The target is a DUF992 domain-containing protein from Methylobacteriaceae: MALAVLASPVLADTPRPAPGLYCPVGGEAAMPISVQPGGGMGIDGLDCSTVDLAGGRARSGACYANGGSIVDLDVDLVVRPDGDLVHNGIRFRRHPGRPPCP

The starting design is a helical minibinder of 79 residues: MDPAEHALRLLLRLPAWRMPTEDEIDEKADFFVDNPGRLTIEYAEEIYREEMGVDDPHDEFYELIERVQDRVEEKRAAQ

Predicted starting complex, target first:
């Protein structure tokens, strides 16, 4: 009864990060990342209405910059199995309390 | 999405990592000079809770909103 298990395609899904504020963990002075419940994200000074996470990248065509311009986002963002994020070589961890980041 | 909503989300993330500089406050006030009535405490609290994932805004949030509102009024008076 060699069932069910053998024909499954490889699942390469990036884990979805929990909503919240993500703070740098290495003492680096980096802008926090905000993960919004509806799939939006605040990252790199942009406010993105929706962000697609795949292959260690964060992509969006629905981001607002300062000044009101709509811009594209295409940056590195790795979602680690422990829930931390890695962006521009900086590790971010979900902050459990009120801002500011430590 | 409404441009004023985006501007507010960008503004509210500033106190999450440090107190904004006077230049940063001035830049945000420039946007709200052209968008009067779009910067209210009640709306800012709603957006803050979504952005930060917490129920109660921290103290610097209220100070930030007030300073930006004051700067907007100064700029409008100077027009």
């Amino acid at each position: 009864m060699a069932l069910a298990v053998l024909a499954s395609p490889v699942l390469a899904d990036t884990p979805r990060p929990a909503p919240g504020l993500y703070c740098p963990v290495g003492g680096e002075a980096a802008m926090p990342i905000s993960v919004q419940p509806g799939g939006g994200m605040g990252i790199d000074g942009l406010d993105c209405s929706t962000v697609d996470l795949a292959g260690g990248r964060a992509r969006s065509g629905a981001c607002y910059a300062n000044g009101g311009s709509i811009v594209d986002l295409d940056v590195d963002l790795v979602v680690r199995p422990d829930g931390d994020l890695v962006h521009n070589g900086i590790r971010f961890r979900r902050h459990p309390g009120r801002p500011p980041c430590p | 999405m409404d441009p004023a909503e985006h501007a507010l989300r960008l503004l509210l993330r500033l106190p999450a990592w440090r107190m904004p500089t006077e230049d940063e406050i001035d830049e945000k006030a420039d946007f709200f000079v052209d968008n009067p009535g779009r910067l209210t405490i009640e709306y800012a609290e709603e957006i803050y809770r979504e952005e930060m994932g917490v129920d109660d805004p921290h103290d610097e949030f209220y100070e930030l909103i007030e300073r930006v509102q004051d700067r907007v009024e100064e700029k409008r008076a100077a027009q």

The site spans several target strands and their neighboring loops. It offers nonpolar surface at L21, M31, P32 and P99, polar groups at S34, Q36 and N66, and charges at D47 and R98. All structures and binding changes here are computed by a model, not measured. Each variant is built on the best design so far, called the reference, and compared with it. The first reference is the starting design, which the model cannot place on the target with confidence.

The first variant changes K to M at position 28 in helix 2 and E to F at position 51 in helix 3. Predicted affinity decreases. Both substitutions replace a charge with a nonpolar group, but neither design has a reliable placement, so no contacts explain the loss.

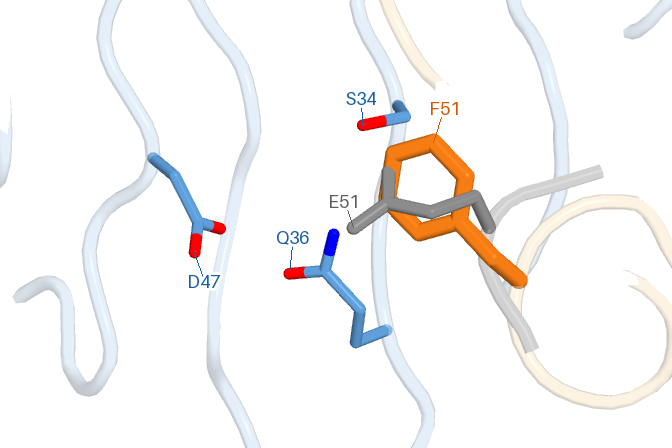
E to F at position 51, with the old side chain in gray, the new one in orange and target residues S34, Q36 and D47 in blue. In every panel, a dashed line is a polar contact in that particular model; a bond that most other predictions lack is treated as absent in the text.

In helix 1, R to L at position 9, L to H at position 10 and R to S at position 13 are together expected to hurt. The helix gives up two positive charges and shifts its hydrophobic surface. With the docking still uncertain, the cause is unclear.

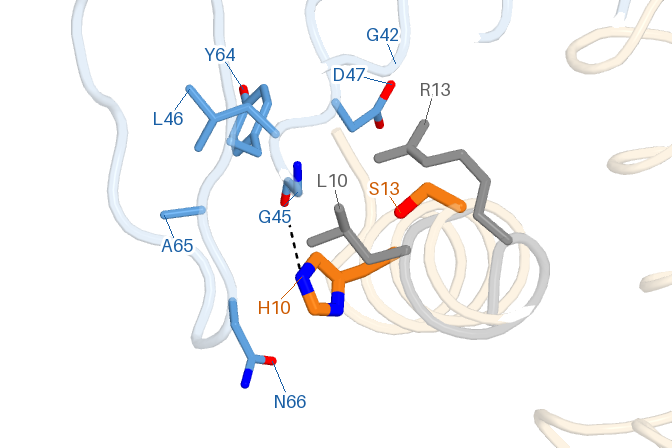
L to H at position 10 and R to S at position 13, near target residues including L46, D47 and A65.

Next come P to Y at position 15 in helix 1 and M to F at position 52 in helix 3. Predicted affinity increases greatly, and this variant becomes the reference. The binder now has a defined position, with Y15 against the target's P99 and F52 against its L21 and P99. Aromatic rings pack well on proline, and removing the binder's own proline may steady helix 1, though neither substitution is tested alone.

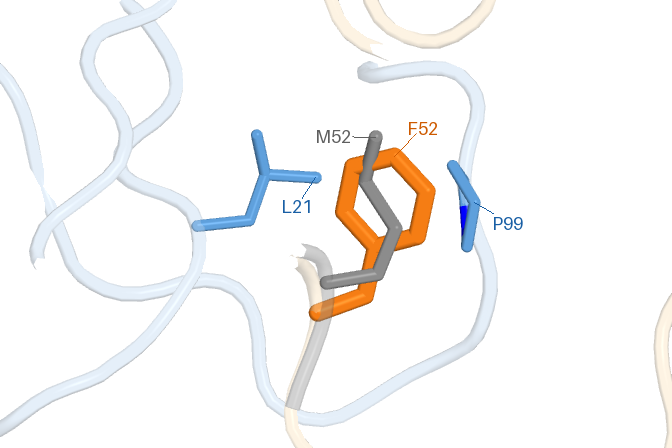
M to F at position 52, beside target L21 and P99.

Combining H to Y at position 6 and W to L at position 17, both in helix 1, with F to I at position 52 is predicted to be strongly deleterious. In the reference, H6 hydrogen bonds to target D47 and rests on Y64, while W17 covers target A30, M31 and P32. With these two and F52 replaced, the model no longer settles on a placement.

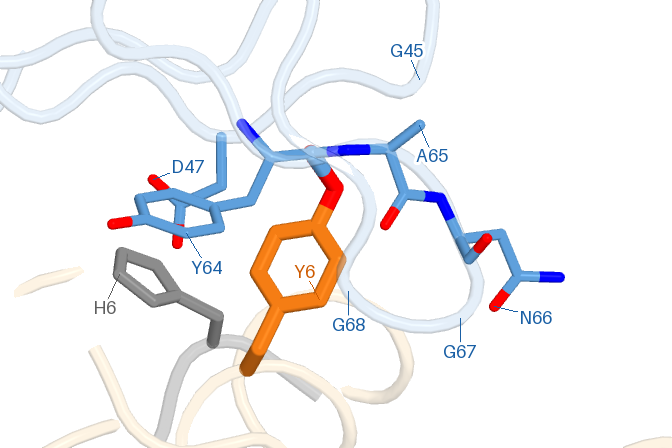
H to Y at position 6, with target residues including D47, Y64 and N66.

On its own, E to Y at position 51 is expected to hurt badly. The glutamate side chain hydrogen bonds to target S34 and Q36. Tyrosine lies against both and keeps a backbone hydrogen bond to S34, but loses the side-chain bonds. These seem to be worth more than relief from the nearby negative charge of target D47.

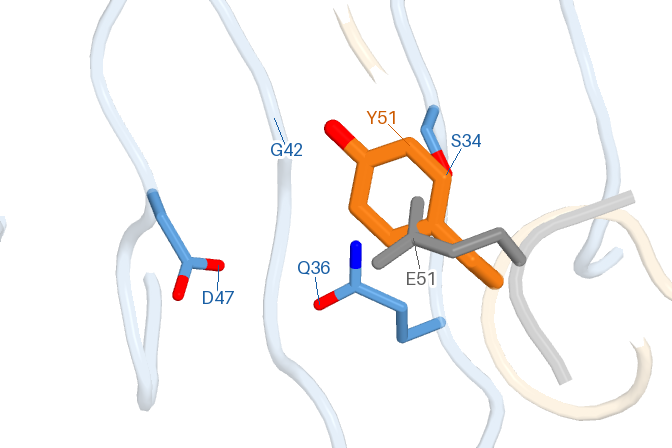
E to Y at position 51, among target S34, Q36, G42 and D47.

With H to Y at position 6, A to L at position 16 and W to Y at position 17, the design is far less likely to bind, by the model. The reference's A16, in helix 1, touches target L21 and forms a backbone hydrogen bond with target C101. Leucine may crowd that close approach, but the variant docks too uncertainly to single out a cause.

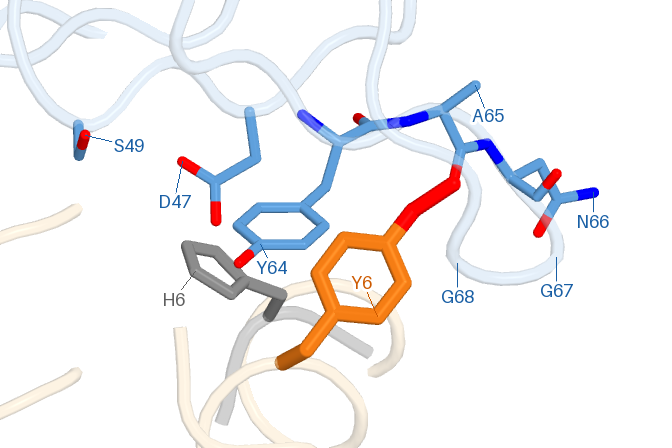
H to Y at position 6, with target residues including D47, S49 and Y64.

E to A at position 73, in helix 4, is predicted to be neutral. Neither side chain holds a lasting contact with the target, and a new contact between binder M1 and target I70 brings no evident gain. The reference stays.

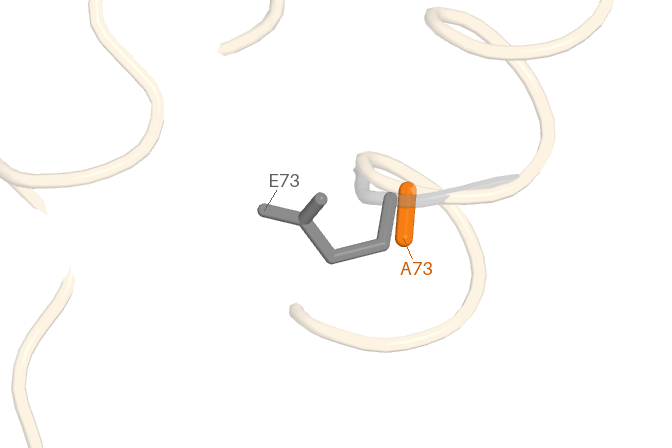
E to A at position 73, with no target residue close enough to draw.

Changing E to S at position 27, in helix 2, leaves predicted affinity about the same. Glutamate hydrogen bonds to target N66, which the shorter serine hardly reaches, so that bond appears dispensable. The substitution is not kept.

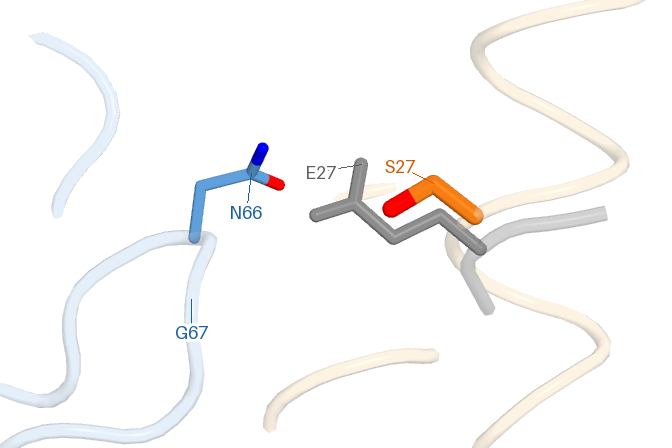
E to S at position 27, near target N66 and G67.

F to Y at position 52, paired with H to P at position 58 in the loop after helix 3, is expected to hurt. Tyrosine still meets target L21 and P99, but proline loses histidine's hydrogen bond and most of its packing with target R98. Binder R13 and E51 each lose a hydrogen bond too. The weakened loop contact or the added hydroxyl on a nonpolar patch could be responsible.

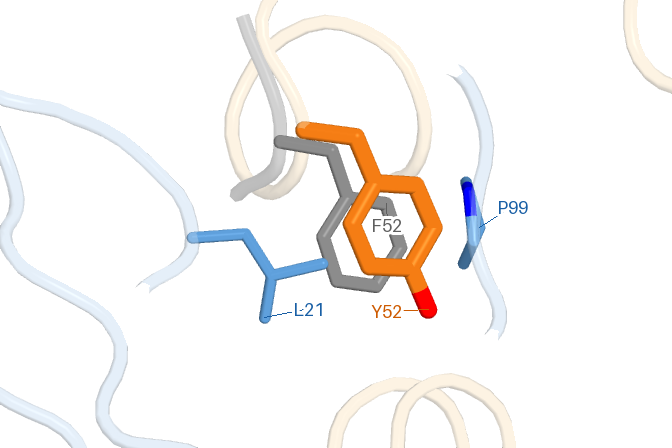
F to Y at position 52, beside target L21 and P99.

Y to R at position 43, in helix 3, is predicted to be beneficial, and it joins the reference. Neither residue touches the target consistently, so the effect is presumably indirect. Binder W17 gains a hydrogen bond to the backbone of target A29, while E51 loses its backbone bond to target S34 and D56 its salt bridge to target R98. This mixed exchange does not clearly explain the gain.

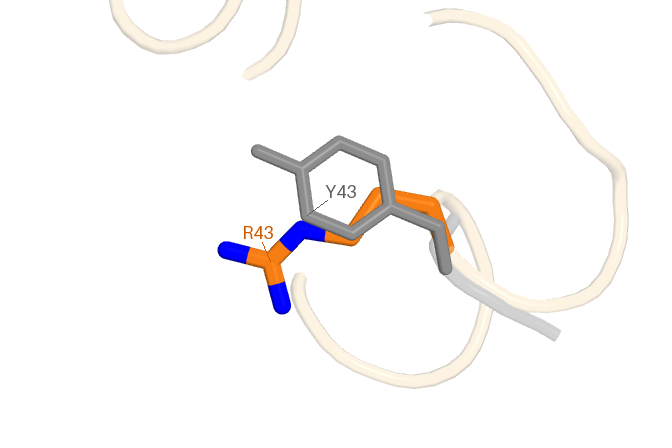
Y to R at position 43, with no target residue in drawing range.

Another variant carries H to Y at position 6, W to Y at position 17 and F to Y at position 52. Predicted affinity decreases sharply. All three tyrosines keep the old packing partners, but the hydrogen bonds from H6 to target D47 and from W17 to the target backbone at A29 and A30 disappear. This suggests that the ring NH groups supply something aromatic bulk does not.

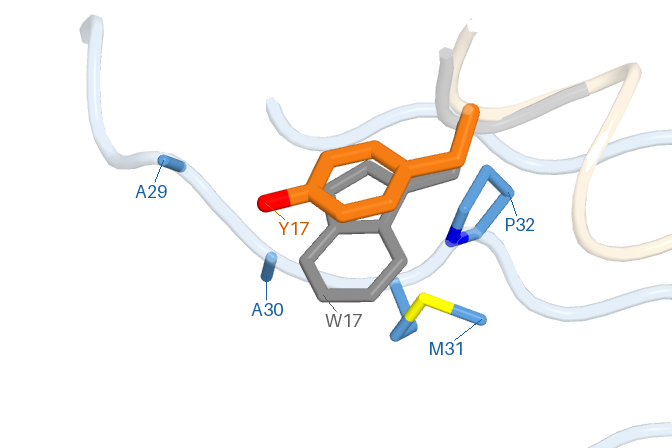
W to Y at position 17, alongside target A29, A30, M31 and P32.

F to V at position 52 with P to Q at loop position 57 makes the design less likely to bind, by the model. Valine keeps target P99 and gains a backbone hydrogen bond with target L21, but no longer packs against that leucine. Position 57 has little contact either way, so the smaller side chain at 52 is a plausible cause, though losing proline may also loosen the loop.

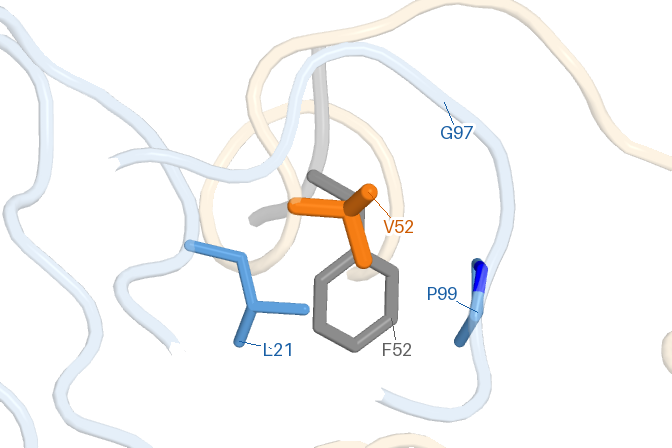
F to V at position 52, near target L21, G97 and P99.

Together, R to E at position 13, G to Q at loop position 53 and R to E at position 76 in helix 4 are expected to help greatly, and all three are carried forward. E13 gives up arginine's salt bridge to target D47 and its bond to the L46 backbone, and hydrogen bonds to target Q36 instead. Q53 reaches target P19 and G20, where glycine made no lasting contact, while E76 stays off the interface. Binder H6 also gains a hydrogen bond to target S49. The new contacts may outweigh placing another acid near D47, but the credit cannot be divided.

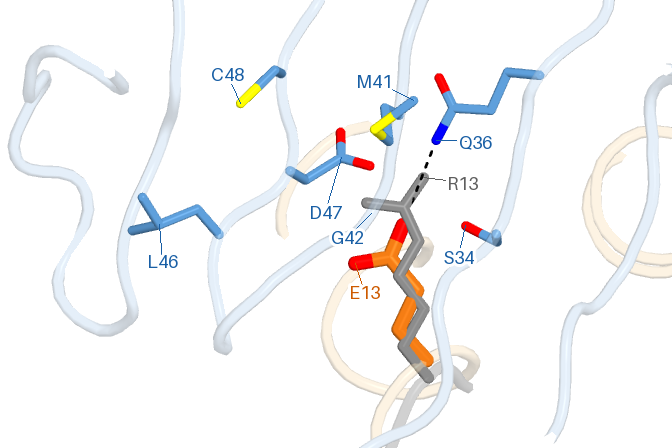
R to E at position 13, with target residues including Q36, G42, L46 and D47.

The combination of W to E at position 17, Y to Q at position 48 in helix 3 and Q to E at position 53 is predicted to be highly deleterious. E17 loses target A29 and A30, and Q48 only grazes target P99, on which the tyrosine rested. E53 trades target P19 and G20 for a salt bridge with R94, apparently too little to repay the lost packing.

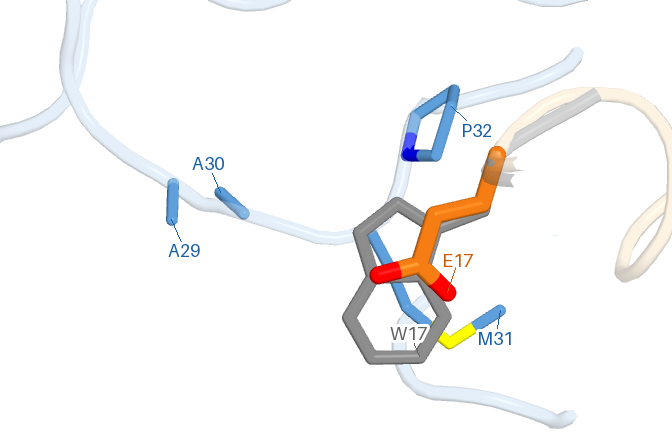
W to E at position 17, alongside target A29, A30, M31 and P32.

Q to F at position 53 makes little difference to predicted affinity and is not adopted. The ring keeps target P19 and G20 and adds P37, but binder E50 loses its own contact with P37. The position seems to accept either a polar or an aromatic side chain.

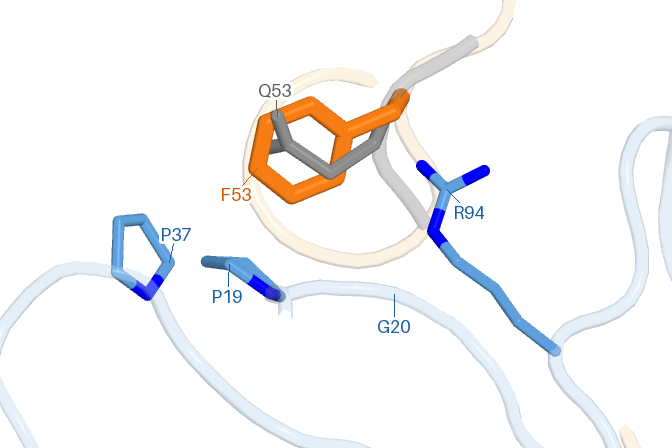
Q to F at position 53, among target P19, G20, P37 and R94.

R to L at position 9, E to W at position 13 and E to V at position 50 in helix 3 are jointly expected to hurt a great deal. L9 and V50 retain their respective target partners, D47 and P37. W13 spreads over target M31, P32 and G42 through L46, but drops the hydrogen bond to Q36, and binder H6 loses its bond to target S49. The large ring may disturb these polar contacts despite touching more surface.

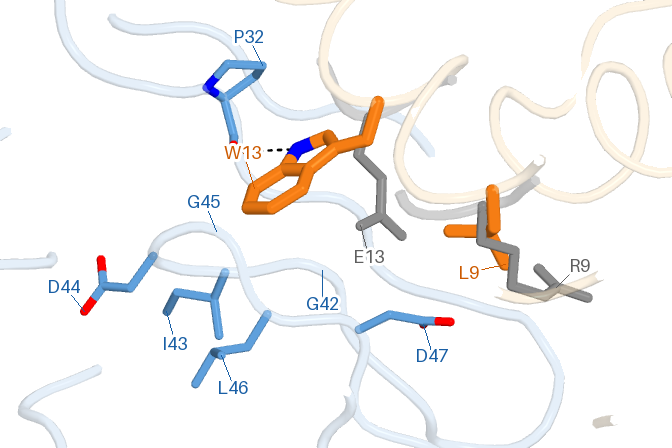
E to W at position 13 and R to L at position 9, with target P32 and G42 through D47.

With A to I at position 16 alone, predicted affinity decreases steeply. Isoleucine keeps target L21 and the C101 backbone bond and adds P32 and P99. However, binder W17 loses its bond to target A29, F52 leaves target L21, and Q53 leaves target G20. The branched side chain probably wedges its neighbors away.

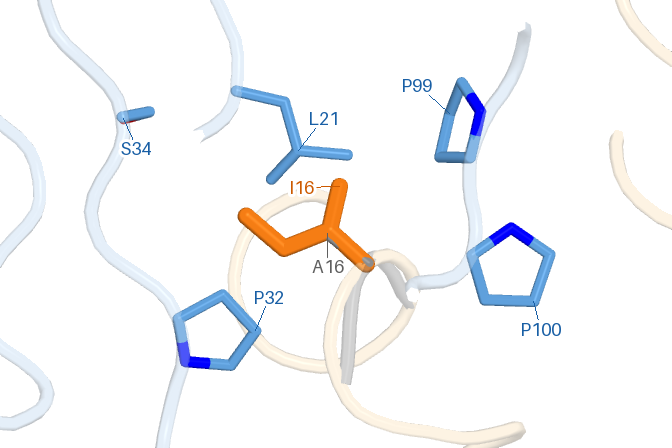
A to I at position 16, with target residues including L21, P32 and P99.

A to M at position 16 is predicted to be strongly deleterious. Methionine keeps alanine's contacts and reaches target P32, I33 and S34, but the hydrogen bonds from binder H6 to target S49 and from binder W17 to target A29 are lost. Since a flexible side chain also fares poorly, size looks like the problem.

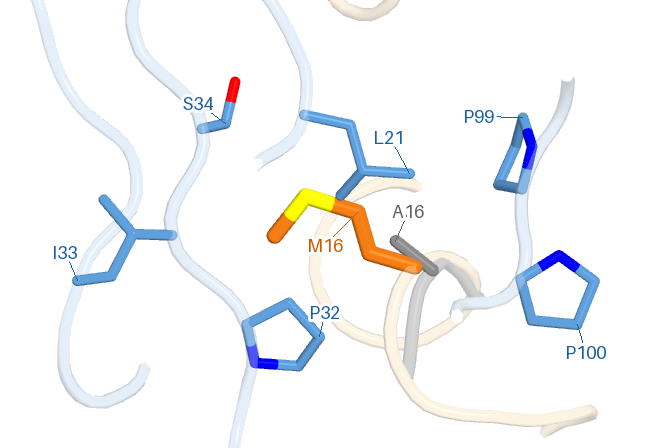
A to M at position 16, with target residues including L21, P32, I33 and S34.

The best design overall keeps R to E at position 13, P to Y at 15, Y to R at 43, M to F at 52, G to Q at 53 and R to E at 76. It has a confidently predicted interface and is far more likely to bind than the start, by the model.

Its sequence is: MDPAEHALRLLLELYAWRMPTEDEIDEKADFFVDNPGRLTIERAEEIYREEFQVDDPHDEFYELIERVQDRVEEKEAAQ

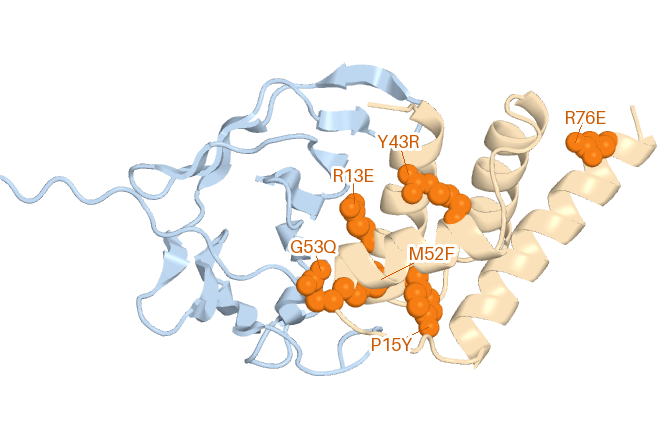
The final complex, with the target in pale blue, the binder in pale orange and side chains that differ from the start as orange spheres.

Against this target, the predictions favor an interface carried by helix 1, helix 3 and the following loop. They favor aromatic rings at binder positions 15, 48 and 52 around target P99, with F52 also covering target L21. They prefer rings that both pack and hydrogen bond at positions 6 and 17: histidine facing target D47 and S49, and tryptophan along target A29 to P32. These preferences come from combined substitutions, as does the one for E13 beside target Q36. Position 53 can cover target P19 and G20 with either glutamine or phenylalanine.

Single substitutions give firmer support for a small alanine at 16, a glutamate at 51 that hydrogen bonds to target S34 and Q36, and arginine over tyrosine at 43, away from the interface. The predictions argue against bulk at 16, aromatic rings at 51, and extra contact gained at the cost of the hydrogen bonds made by binder H6, W17 and E51.